The target is a DUF1330 domain-containing protein from a Flavobacteriales bacterium, and the binder is a nanobody. Residues are numbered sequentially along each chain as shown.

Target sequence: MKAFGIFDVLSIHDEEGMARYREQVVPVVERFGGRYVAVGGPLEPVEGAERPTFPVIIEFPDMDCARAWYGSAEYAELKDLRHRSAHTQAYFLQAII

Starting nanobody sequence: QVQLVESGGGLVQPGGSLRLSCAASGFKLRDYLSSWVRQAPGEGFEWVSSIWGGLVMNDGDSAKGRFTTSRDDAKNTLYLQMSNLQPEDTGVYYCATQGPGRGGRAEISWGQGTQVTVSS

Predicted complex (target, then binder):
Amino acid sequence: MKAFGIFDVLSIHDEEGMARYREQVVPVVERFGGRYVAVGGPLEPVEGAERPTFPVIIEFPDMDCARAWYGSAEYAELKDLRHRSAHTQAYFLQAII
Amino acid sequence: QVQLVESGGGLVQPGGSLRLSCAASGFKLRDYLSSWVRQAPGEGFEWVSSIWGGLVMNDGDSAKGRFTTSRDDAKNTLYLQMSNLQPEDTGVYYCATQGPGRGGRAEISWGQGTQVTVSS
């Protein structure tokens, strides 16, 4: 069953660090079977007071691929770079079908 | 000052080609999600393509295989290479940038647009 990485980039305090992250992260995500399916927008709020700031959605073949990516040595330095460069929130979501 | 300036639009016959440019000043395109968006007469906005870091995303519905998007970081310019243009490609083409942290929240900055007219 497919899995989704749901990220929201709330703010960036090191633009150069995030530029480096964005330049390098896509091949790493793809190596674990991930595929970007949404980045930013267009975003149309339809209800509720809380809204994502800059959502990013990555599709993986299954939850095991998503976990393998996030915990991989290949991602570890990029994950640290993102954490030092931006305030983000994230979770994995398993598809029901 | 932050600016996006599109150029390269014009009148072209069906089957023709155009290359649109969007020159950015006051910020680096590489720091943002950068997109081409078009609006046909009487229609809403249609996202054509986007670049985010090393990722190029194309709208597969409207322009399949005919448009190529690229970014030149040294020139701080976004390009749209359009080929085999058809009358339904007529419209105003905008570049747009989006990202968090610009003005506190994610904001979309728009250029003024460049007119593309595909007609006999």
């Amino acid at each position: 069953m497919k899995a989704f990485g749901i990220f929201d980039v709330l703010s960036i305090h090191d633009e150069e660090g995030m530029a480096r992250y964005r330049e390098q992260v896509v091949p790493v995500v793809e190596r674990f079977g991930g595929r970007y399916v949404a980045v930013g927008g267009p975003l149309e709020p339809v209800e509720g007071a809380e809204r994502p700031t800059f959502p990013v959605i990555i599709e993986f073949p299954d939850m095991d691929c998503a976990r393998a990516w996030y915990g991989s040595a290949e991602y570890a330095e990029l994950k640290d770079l993102r954490h030092r460069s931006a305030h983000t929130q994230a979770y994995f979501l398993q598809a029901i079908i | 000052q932050v600016q996006l300036v599109e150029s390269g639009g014009g009148l072209v016959q069906p089957g023709g080609s155009l290359r649109l440019s969007c020159a950015a000043s006051g910020f680096k395109l590489r720091d943002y999600l950068s997109s081409w968006v078009r609006q046909a007469p009487g229609e809403g906005f249609e996202w054509v393509s986007s670049i985010w870091g090393g990722l190029v995303m194309n709208d597969g519905d409207s322009a399949k295989g005919r448009f190529t998007t690229s970014r030149d970081d040294a020139k701080n310019t976004l390009y749209l290479q359009m080929s085999n243009l058809q009358p339904e490609d007529t419209g105003v083409y905008y570049c747009a940038t989006q990202g968090p942290g610009r003005g506190g929240r994610a904001e979309i900055s728009w250029g003024q647009g460049t007119q593309v007219t595909v007609s006999s």

Every structure and every binding outcome below is computed by modelling, not measured.

Swapping in D31G + L55M is predicted to leave the nanobody a much weaker binder of the target, so the starting design remains the current lead. In that lead, D31 in CDR1 forms a salt bridge with the target's R22 and a backbone H-bond to it, though its negative charge also lies near the target's E15. L55 in CDR2 packs against V26 and Y36. The double variant has no reliably modelled pose, so its new contacts are unknown. Glycine has no side chain with which to keep the salt bridge, which may contribute, but the two substitutions cannot be separated here.

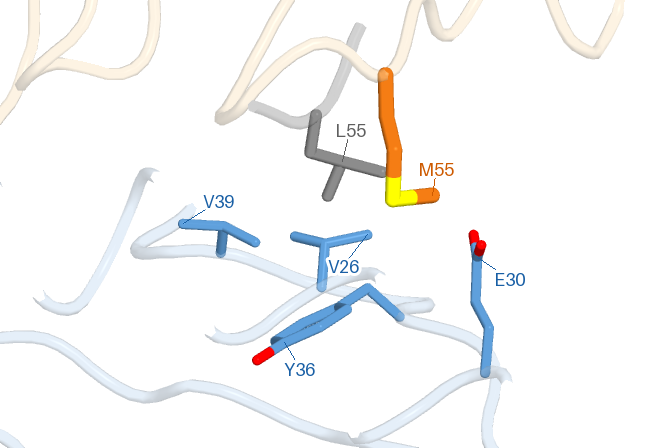
Close-up of L55M, with the old side chain in gray, the new one in orange and target residues V26, E30, Y36 and V39 in blue. Each close-up shows one of several predicted models, with close polar atoms joined by dashes; the text goes by what most predictions agree on, which may be fewer bonds.

Round 2 is R102K in CDR3; predicted effect: neutral for binding. The lead does not change. R102 has no steady contact with the target, whereas K102 lies against the target's E15. Elsewhere, the binder's A106 loses its packing on T53. Both side chains are positively charged, which probably explains why so little changes overall.

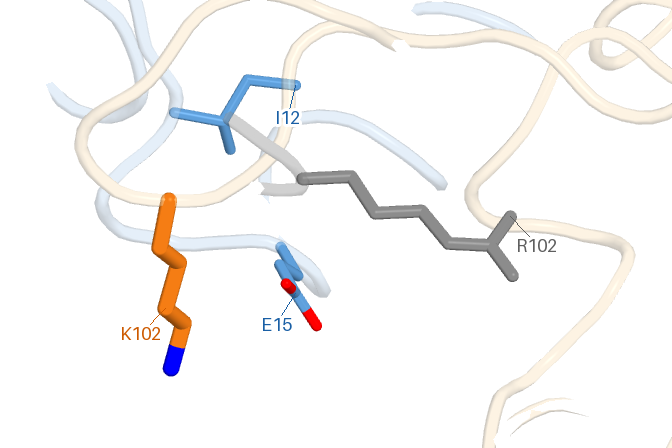
Close-up of R102K, with the old binder laid onto the new pose, showing target residues I12 and E15.

With A106P in place, the nanobody is expected to underperform the current lead, and the substitution is dropped. A106, late in CDR3, packs on the target's T53; P106 makes only slight contact there. The surroundings shift too. The side chain of Q98 now bonds to the backbone of G40 instead of G41, and G104 gains a backbone H-bond to T53, while framework residue W47 no longer packs on P42. Proline's rigidity may suit this stretch of the loop poorly.

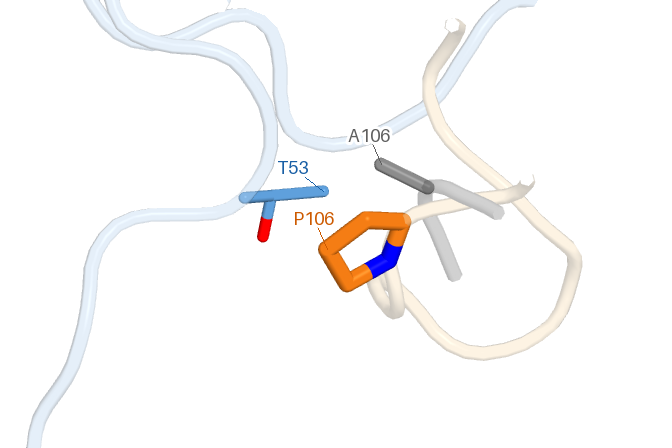
Close-up of A106P, showing target residue T53.

Probably, L55G leaves the nanobody binding the target far less tightly, according to the prediction, and L55 stays. This round tests the CDR2 position alone. Leucine fills space against the target's V26 and Y36, and glycine offers no side chain to replace it. The likely cause is that lost hydrophobic contact, although the variant's pose is too uncertain to show what happens instead.

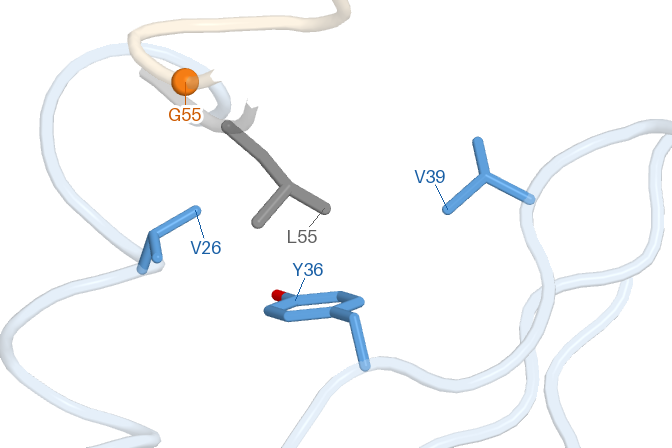
Close-up of L55G, with the variant laid onto the earlier design's pose, showing target residues V26, Y36 and V39.

Swapping in L33I is predicted to leave the nanobody a much weaker binder of the target, so L33 is kept. This CDR1 leucine packs on the target's V39 and F54. Isoleucine is just as hydrophobic and the same size, but branches closer to the backbone. The model cannot place the variant with confidence, so a mismatch of shape is a plausible reason, not a demonstrated one.

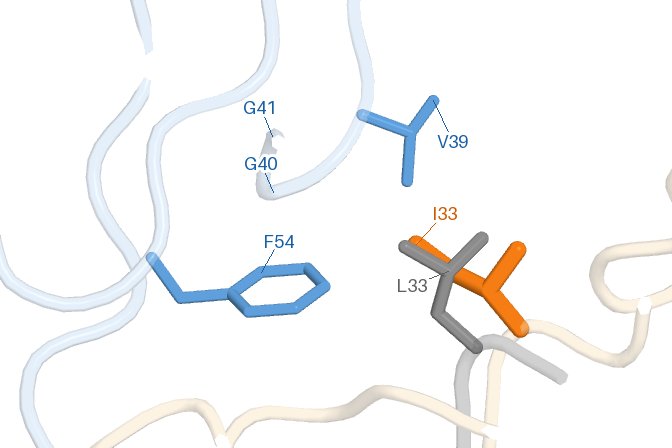
Close-up of L33I, showing target residues V39, G40, G41 and F54.

Round 6 is G54S in CDR2; predicted effect: favorable for binding. It is carried forward as the new lead. G54 pairs backbone to backbone with the target's R22, and S54 keeps that pairing. The serine side chain adds an H-bond to the backbone of E23 and packs on the same residue. A106 loses its packing on T53, but the small polar side chain probably more than compensates.

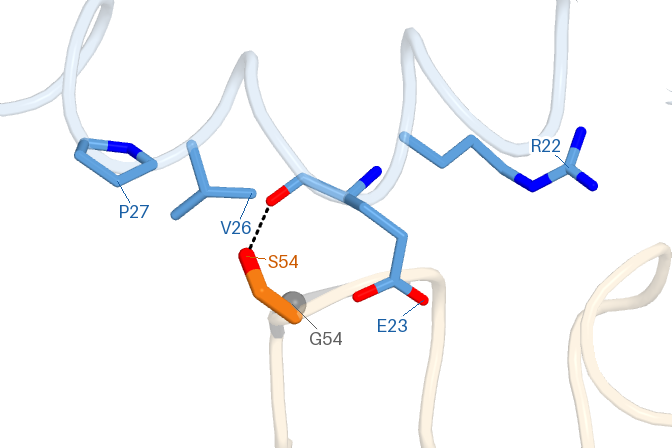
Close-up of G54S, showing target residues R22, E23, V26 and P27.

With R30S in place, the nanobody appears, by prediction, to underperform the current lead, so R30 stays. In the lead, this CDR1 arginine packs on the target's A19 and makes a backbone H-bond to R22. S30 keeps the backbone bond but loses the packing, and the neighboring D31 loses its salt bridge with R22. Serine is probably too short to replace arginine's reach.

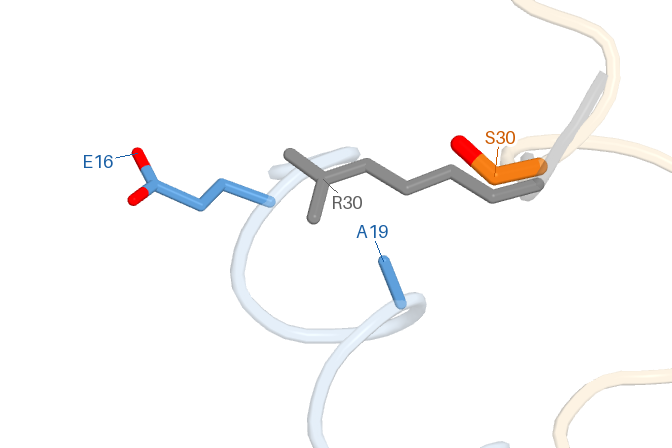
Close-up of R30S, showing target residues E16 and A19.

Probably, W52L + G101N leaves the nanobody binding the target far less tightly, in the model's estimate, and neither substitution is kept. W52 in CDR2 covers the target's R22, Y36, V39 and F54, while G101 in CDR3 only grazes I12 and E15. Leucine is much smaller than tryptophan and has no aromatic ring, so the loss of that broad contact is a likely contributor. The modelled pose is unreliable, however, and the share due to G101N is unknown.

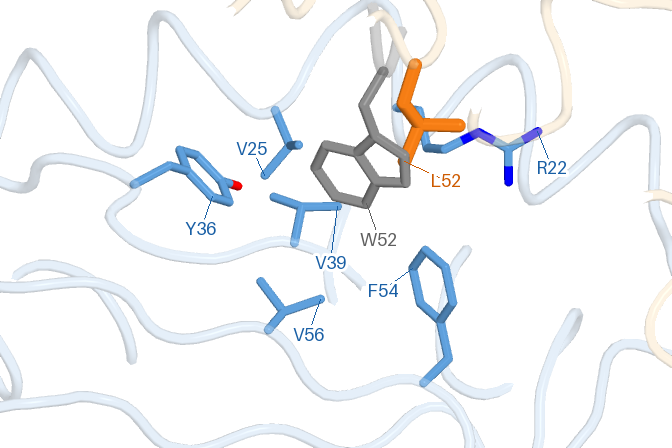
Close-up of W52L, with the variant laid onto the earlier design's pose, showing target residues R22, V25, Y36, V39, F54 and V56.

Swapping in R30I is predicted to leave the nanobody a weaker binder of the target, and R30 is retained. I30 keeps the backbone H-bond to the target's R22, but exchanges packing on A19 for packing on E23. Isoleucine has some bulk, yet carries no charge or polar group to offer the acidic E23, which probably makes it a poor replacement for arginine.

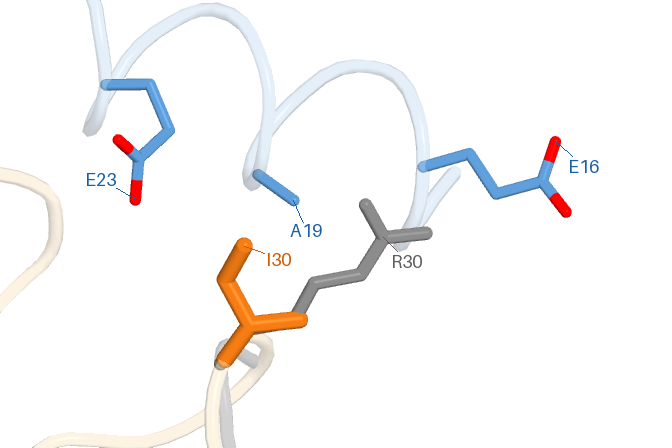
Close-up of R30I, showing target residues E16, A19 and E23.

Round 10 is W52Q; predicted effect: strongly unfavorable for binding. W52 stays in the lead. Here the CDR2 tryptophan is replaced on its own, and its contacts with the target's R22, Y36, V39 and F54 have no dependable successor in the model. Glutamine is polar and not aromatic, so it is probably ill-suited to a surface where Y36, V39 and F54 gather around one large ring system.

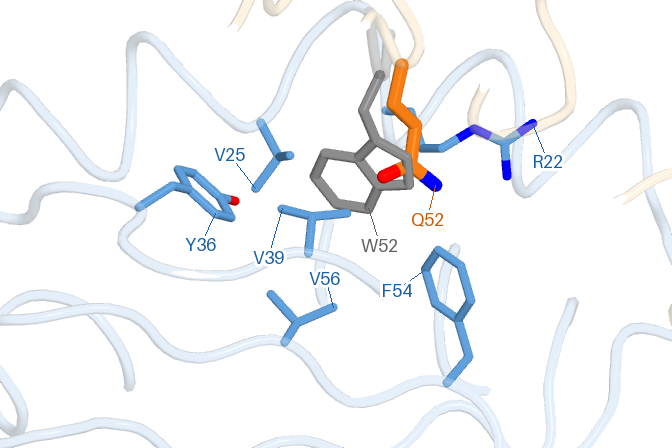
Close-up of W52Q, with the variant laid onto the earlier design's pose, showing target residues R22, V25, Y36, V39, F54 and V56.

With G99L in place, the nanobody is expected to fall far short of the current lead, and G99 is kept. This CDR3 glycine touches the target's F54 only lightly, so the lost contact itself explains little. Leucine brings a sizeable side chain to a position that had none, and crowding is a reasonable suspicion. With no trustworthy pose, the contacts cannot confirm it.

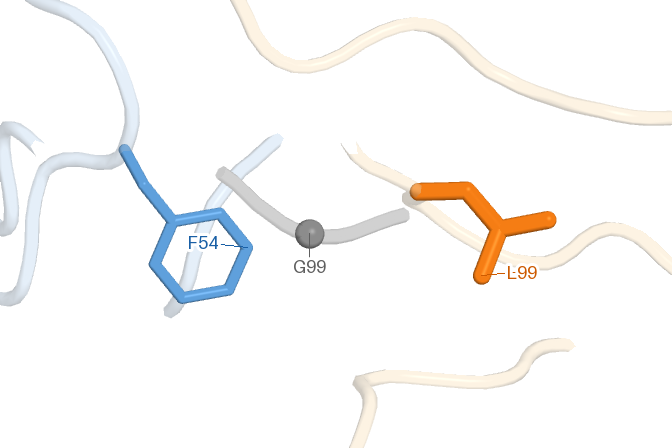
Close-up of G99L, with the variant laid onto the earlier design's pose, showing target residue F54.

Probably, A106W leaves the nanobody binding the target less tightly, by prediction, so the alanine remains. A106 makes slight contact with the target's T53, whereas W106 packs on G40, T53 and F54. The variant therefore gains listed contacts and still loses ground. The contacts do not explain this; one possibility is that so large a side chain costs more in fit than it returns.

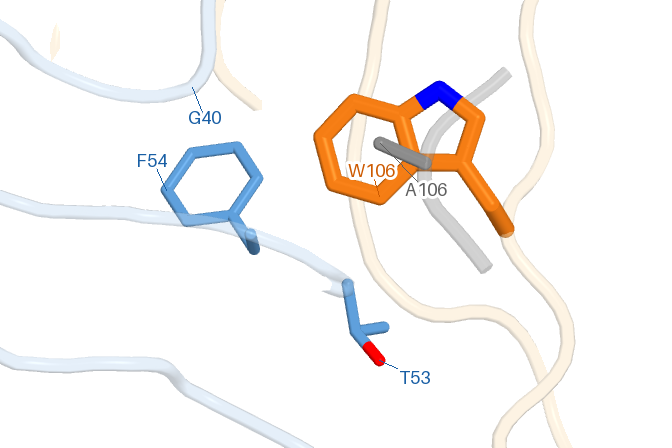
Close-up of A106W, showing target residues G40, T53 and F54.

Swapping in G53M is predicted to leave the nanobody a much weaker binder of the target, and the lead is unchanged. G53 in CDR2 lies close to the target's R22 and E23 but makes only light contact with them. Methionine adds a long, flexible, nonpolar side chain beside two charged residues. Its bulk may be hard to accommodate, though the absence of a reliable pose leaves that open.

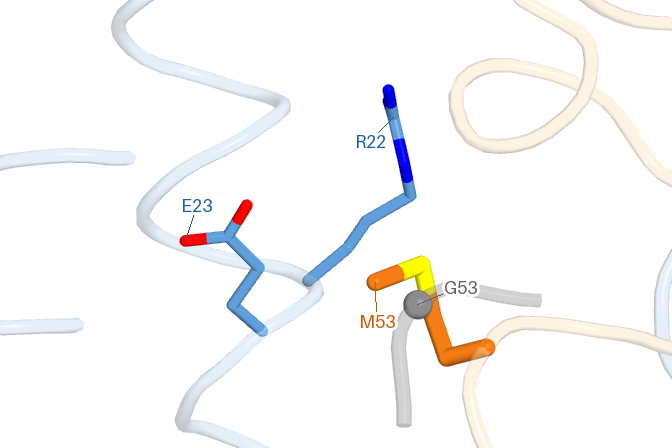
Close-up of G53M, showing target residues R22 and E23.

Round 14 is P100V in CDR3; predicted effect: favorable for binding. V100 enters the lead alongside S54. P100 packs on the target's V9, I12 and F54. V100 holds all three and also reaches S11 and T53. Valine keeps the position hydrophobic and compact, and the wider contact is the probable source of the gain.

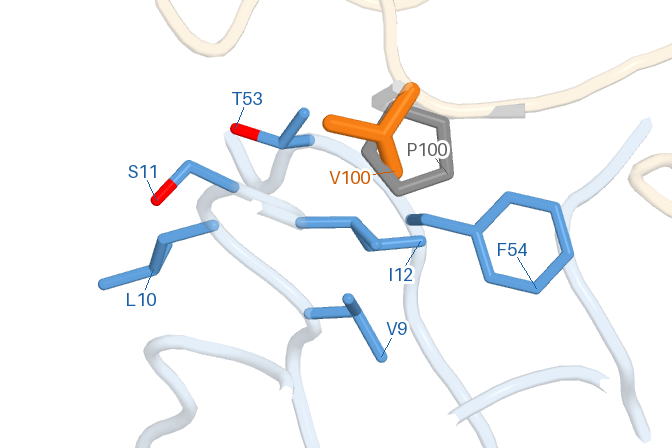
Close-up of P100V, showing target residues V9, L10, S11, I12, T53 and F54.

With S54W + G104L in place, the nanobody appears, by prediction, to underperform the current lead by a wide margin, and both substitutions are discarded. S54 in CDR2 pairs with the backbone of the target's R22, bonds through its side chain to the backbone of E23 and packs on E23. G104 in CDR3 lightly touches L10, S11 and T53. Both replacements are far larger, so crowding is likely, but with no dependable pose the two effects cannot be told apart.

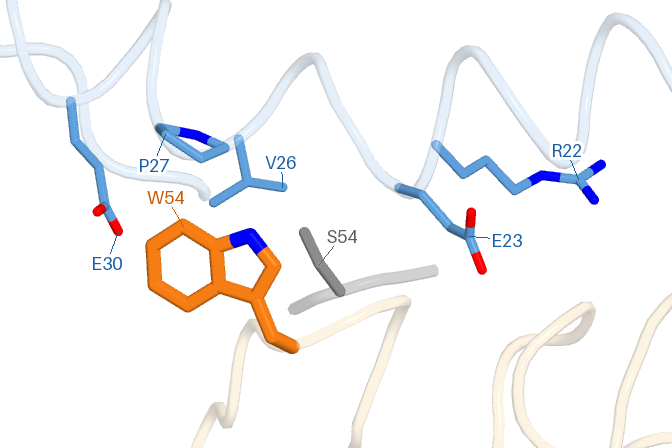
Close-up of S54W, showing target residues R22, E23, V26, P27 and E30.

Probably, D31H leaves the nanobody binding the target more tightly, the model predicts, and H31 joins the lead. D31 in CDR1 forms a salt bridge with the target's R22 but presses its negative charge against E15. H31 gives up that salt bridge, packs on E15 and E16, adds an H-bond to E16 and makes a backbone H-bond to R22. Nearby, R30 gains a salt bridge with E23, while S54 loses its side-chain bond to the backbone of E23. Removing a negative charge from an acidic patch is the likeliest benefit.

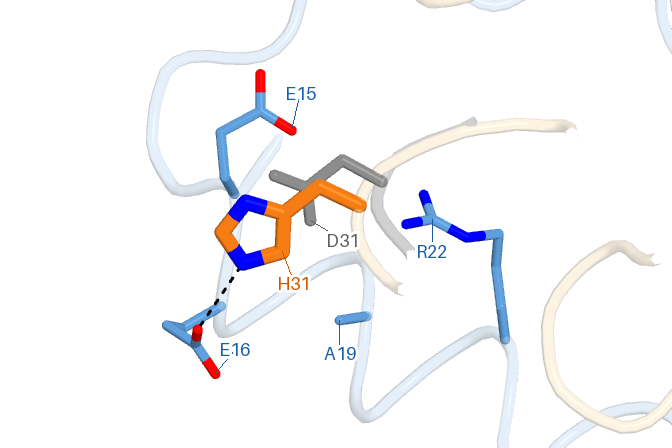
Close-up of D31H, showing target residues E15, E16, A19 and R22.

Swapping in G101S + A106S is predicted to leave the nanobody a stronger binder of the target, and both CDR3 serines are carried forward. S101 keeps the backbone pairing that G101 had with the target's I12. S106 packs on T53, where A106 had no steady contact. Elsewhere, L33 gains packing on G40, Q98 on G41 and I108 on P42, while the binder's R105 no longer sits near the like-charged R51 of the target. Serine is small and polar, which may suit the area around T53, but the gain belongs to the pair.

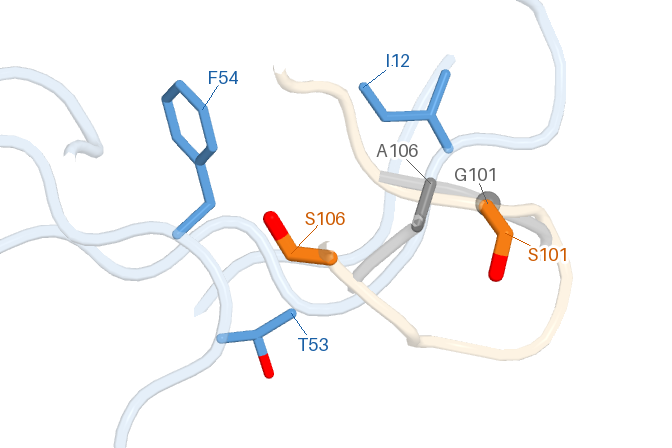
Close-up of G101S and A106S, showing target residues I12, T53 and F54.

Round 18 is G53L + L55N, both in CDR2; predicted effect: strongly unfavorable for binding. The lead keeps G53 and L55. G53 only brushes the target's R22 and E23, while L55 packs on V26 and Y36. The pair puts a bulky side chain where there was none and a polar one where a hydrophobic one was. Either could plausibly do harm, but the pose is not reliable enough to apportion it.

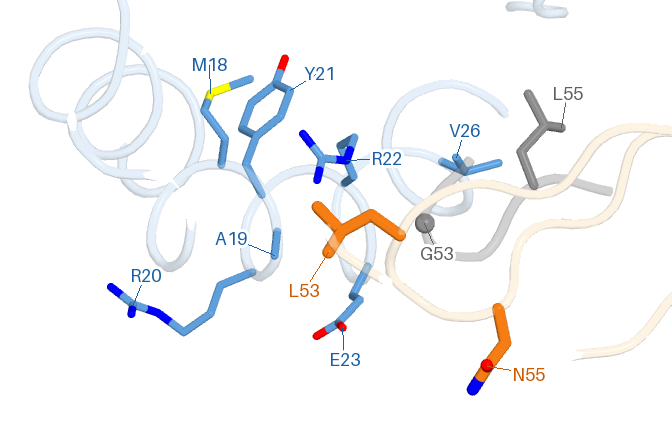
Close-up of G53L and L55N, with the variant laid onto the earlier design's pose, showing target residues including R22, E23 and V26.

With R30Y in place, the nanobody is expected to match the current lead, and R30 is retained. R30 forms salt bridges with the target's E16 and E23 and a backbone H-bond to R22. Y30 keeps the backbone bond, forms an H-bond to E16 and packs on E16 and A19. Framework residue R71 picks up a salt bridge with E23, while K28 loses its salt bridge with E16 and H31 its packing there. Tyrosine's size and polar hydroxyl probably offset the missing charge.

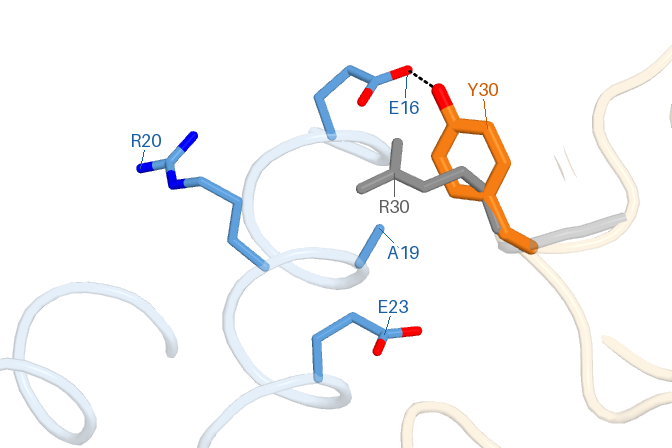
Close-up of R30Y, showing target residues E16, A19, R20 and E23.

The best design overall is therefore the lead carrying D31H, G54S, P100V, G101S and A106S, predicted to bind far better than the starting nanobody.

Final nanobody sequence: QVQLVESGGGLVQPGGSLRLSCAASGFKLRHYLSSWVRQAPGEGFEWVSSIWGSLVMNDGDSAKGRFTTSRDDAKNTLYLQMSNLQPEDTGVYYCATQGVSRGGRSEISWGQGTQVTVSS

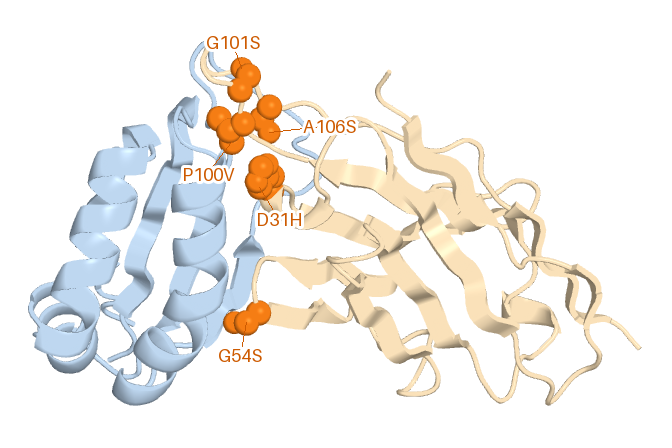
The whole final complex, with the target in pale blue, the binder in pale orange and the side chains that differ from the start shown as orange spheres.

Taken together, the predictions favor a binder with a hydrophobic center and a polar rim that avoids negative charge. At the center, W52 covers the target's R22, Y36, V39, F54 and V56, and neither leucine, tested alongside G101N, nor glutamine replaces it. L55 should stay hydrophobic against V26 and Y36: glycine fails alone, while methionine and asparagine fail only in combinations. L33 packs on V39, G40 and F54, and even isoleucine is disfavored there.

At the rim, the target's E15, E16 and E23 favor positive or polar side chains with reach. Arginine and tyrosine serve about equally at position 30, while serine and isoleucine fall short. Histidine is preferred to aspartate at 31. Serine suits position 54, and tryptophan there fails alongside G104L.

In CDR3, compact valine at 100 fits against V9, S11, I12 and F54. Serines at 101 and 106 help as a pair, whereas proline or tryptophan at 106 is unfavorable. The predictions also advise against bulk at positions 53 and 99, where glycine makes little contact yet appears hard to replace.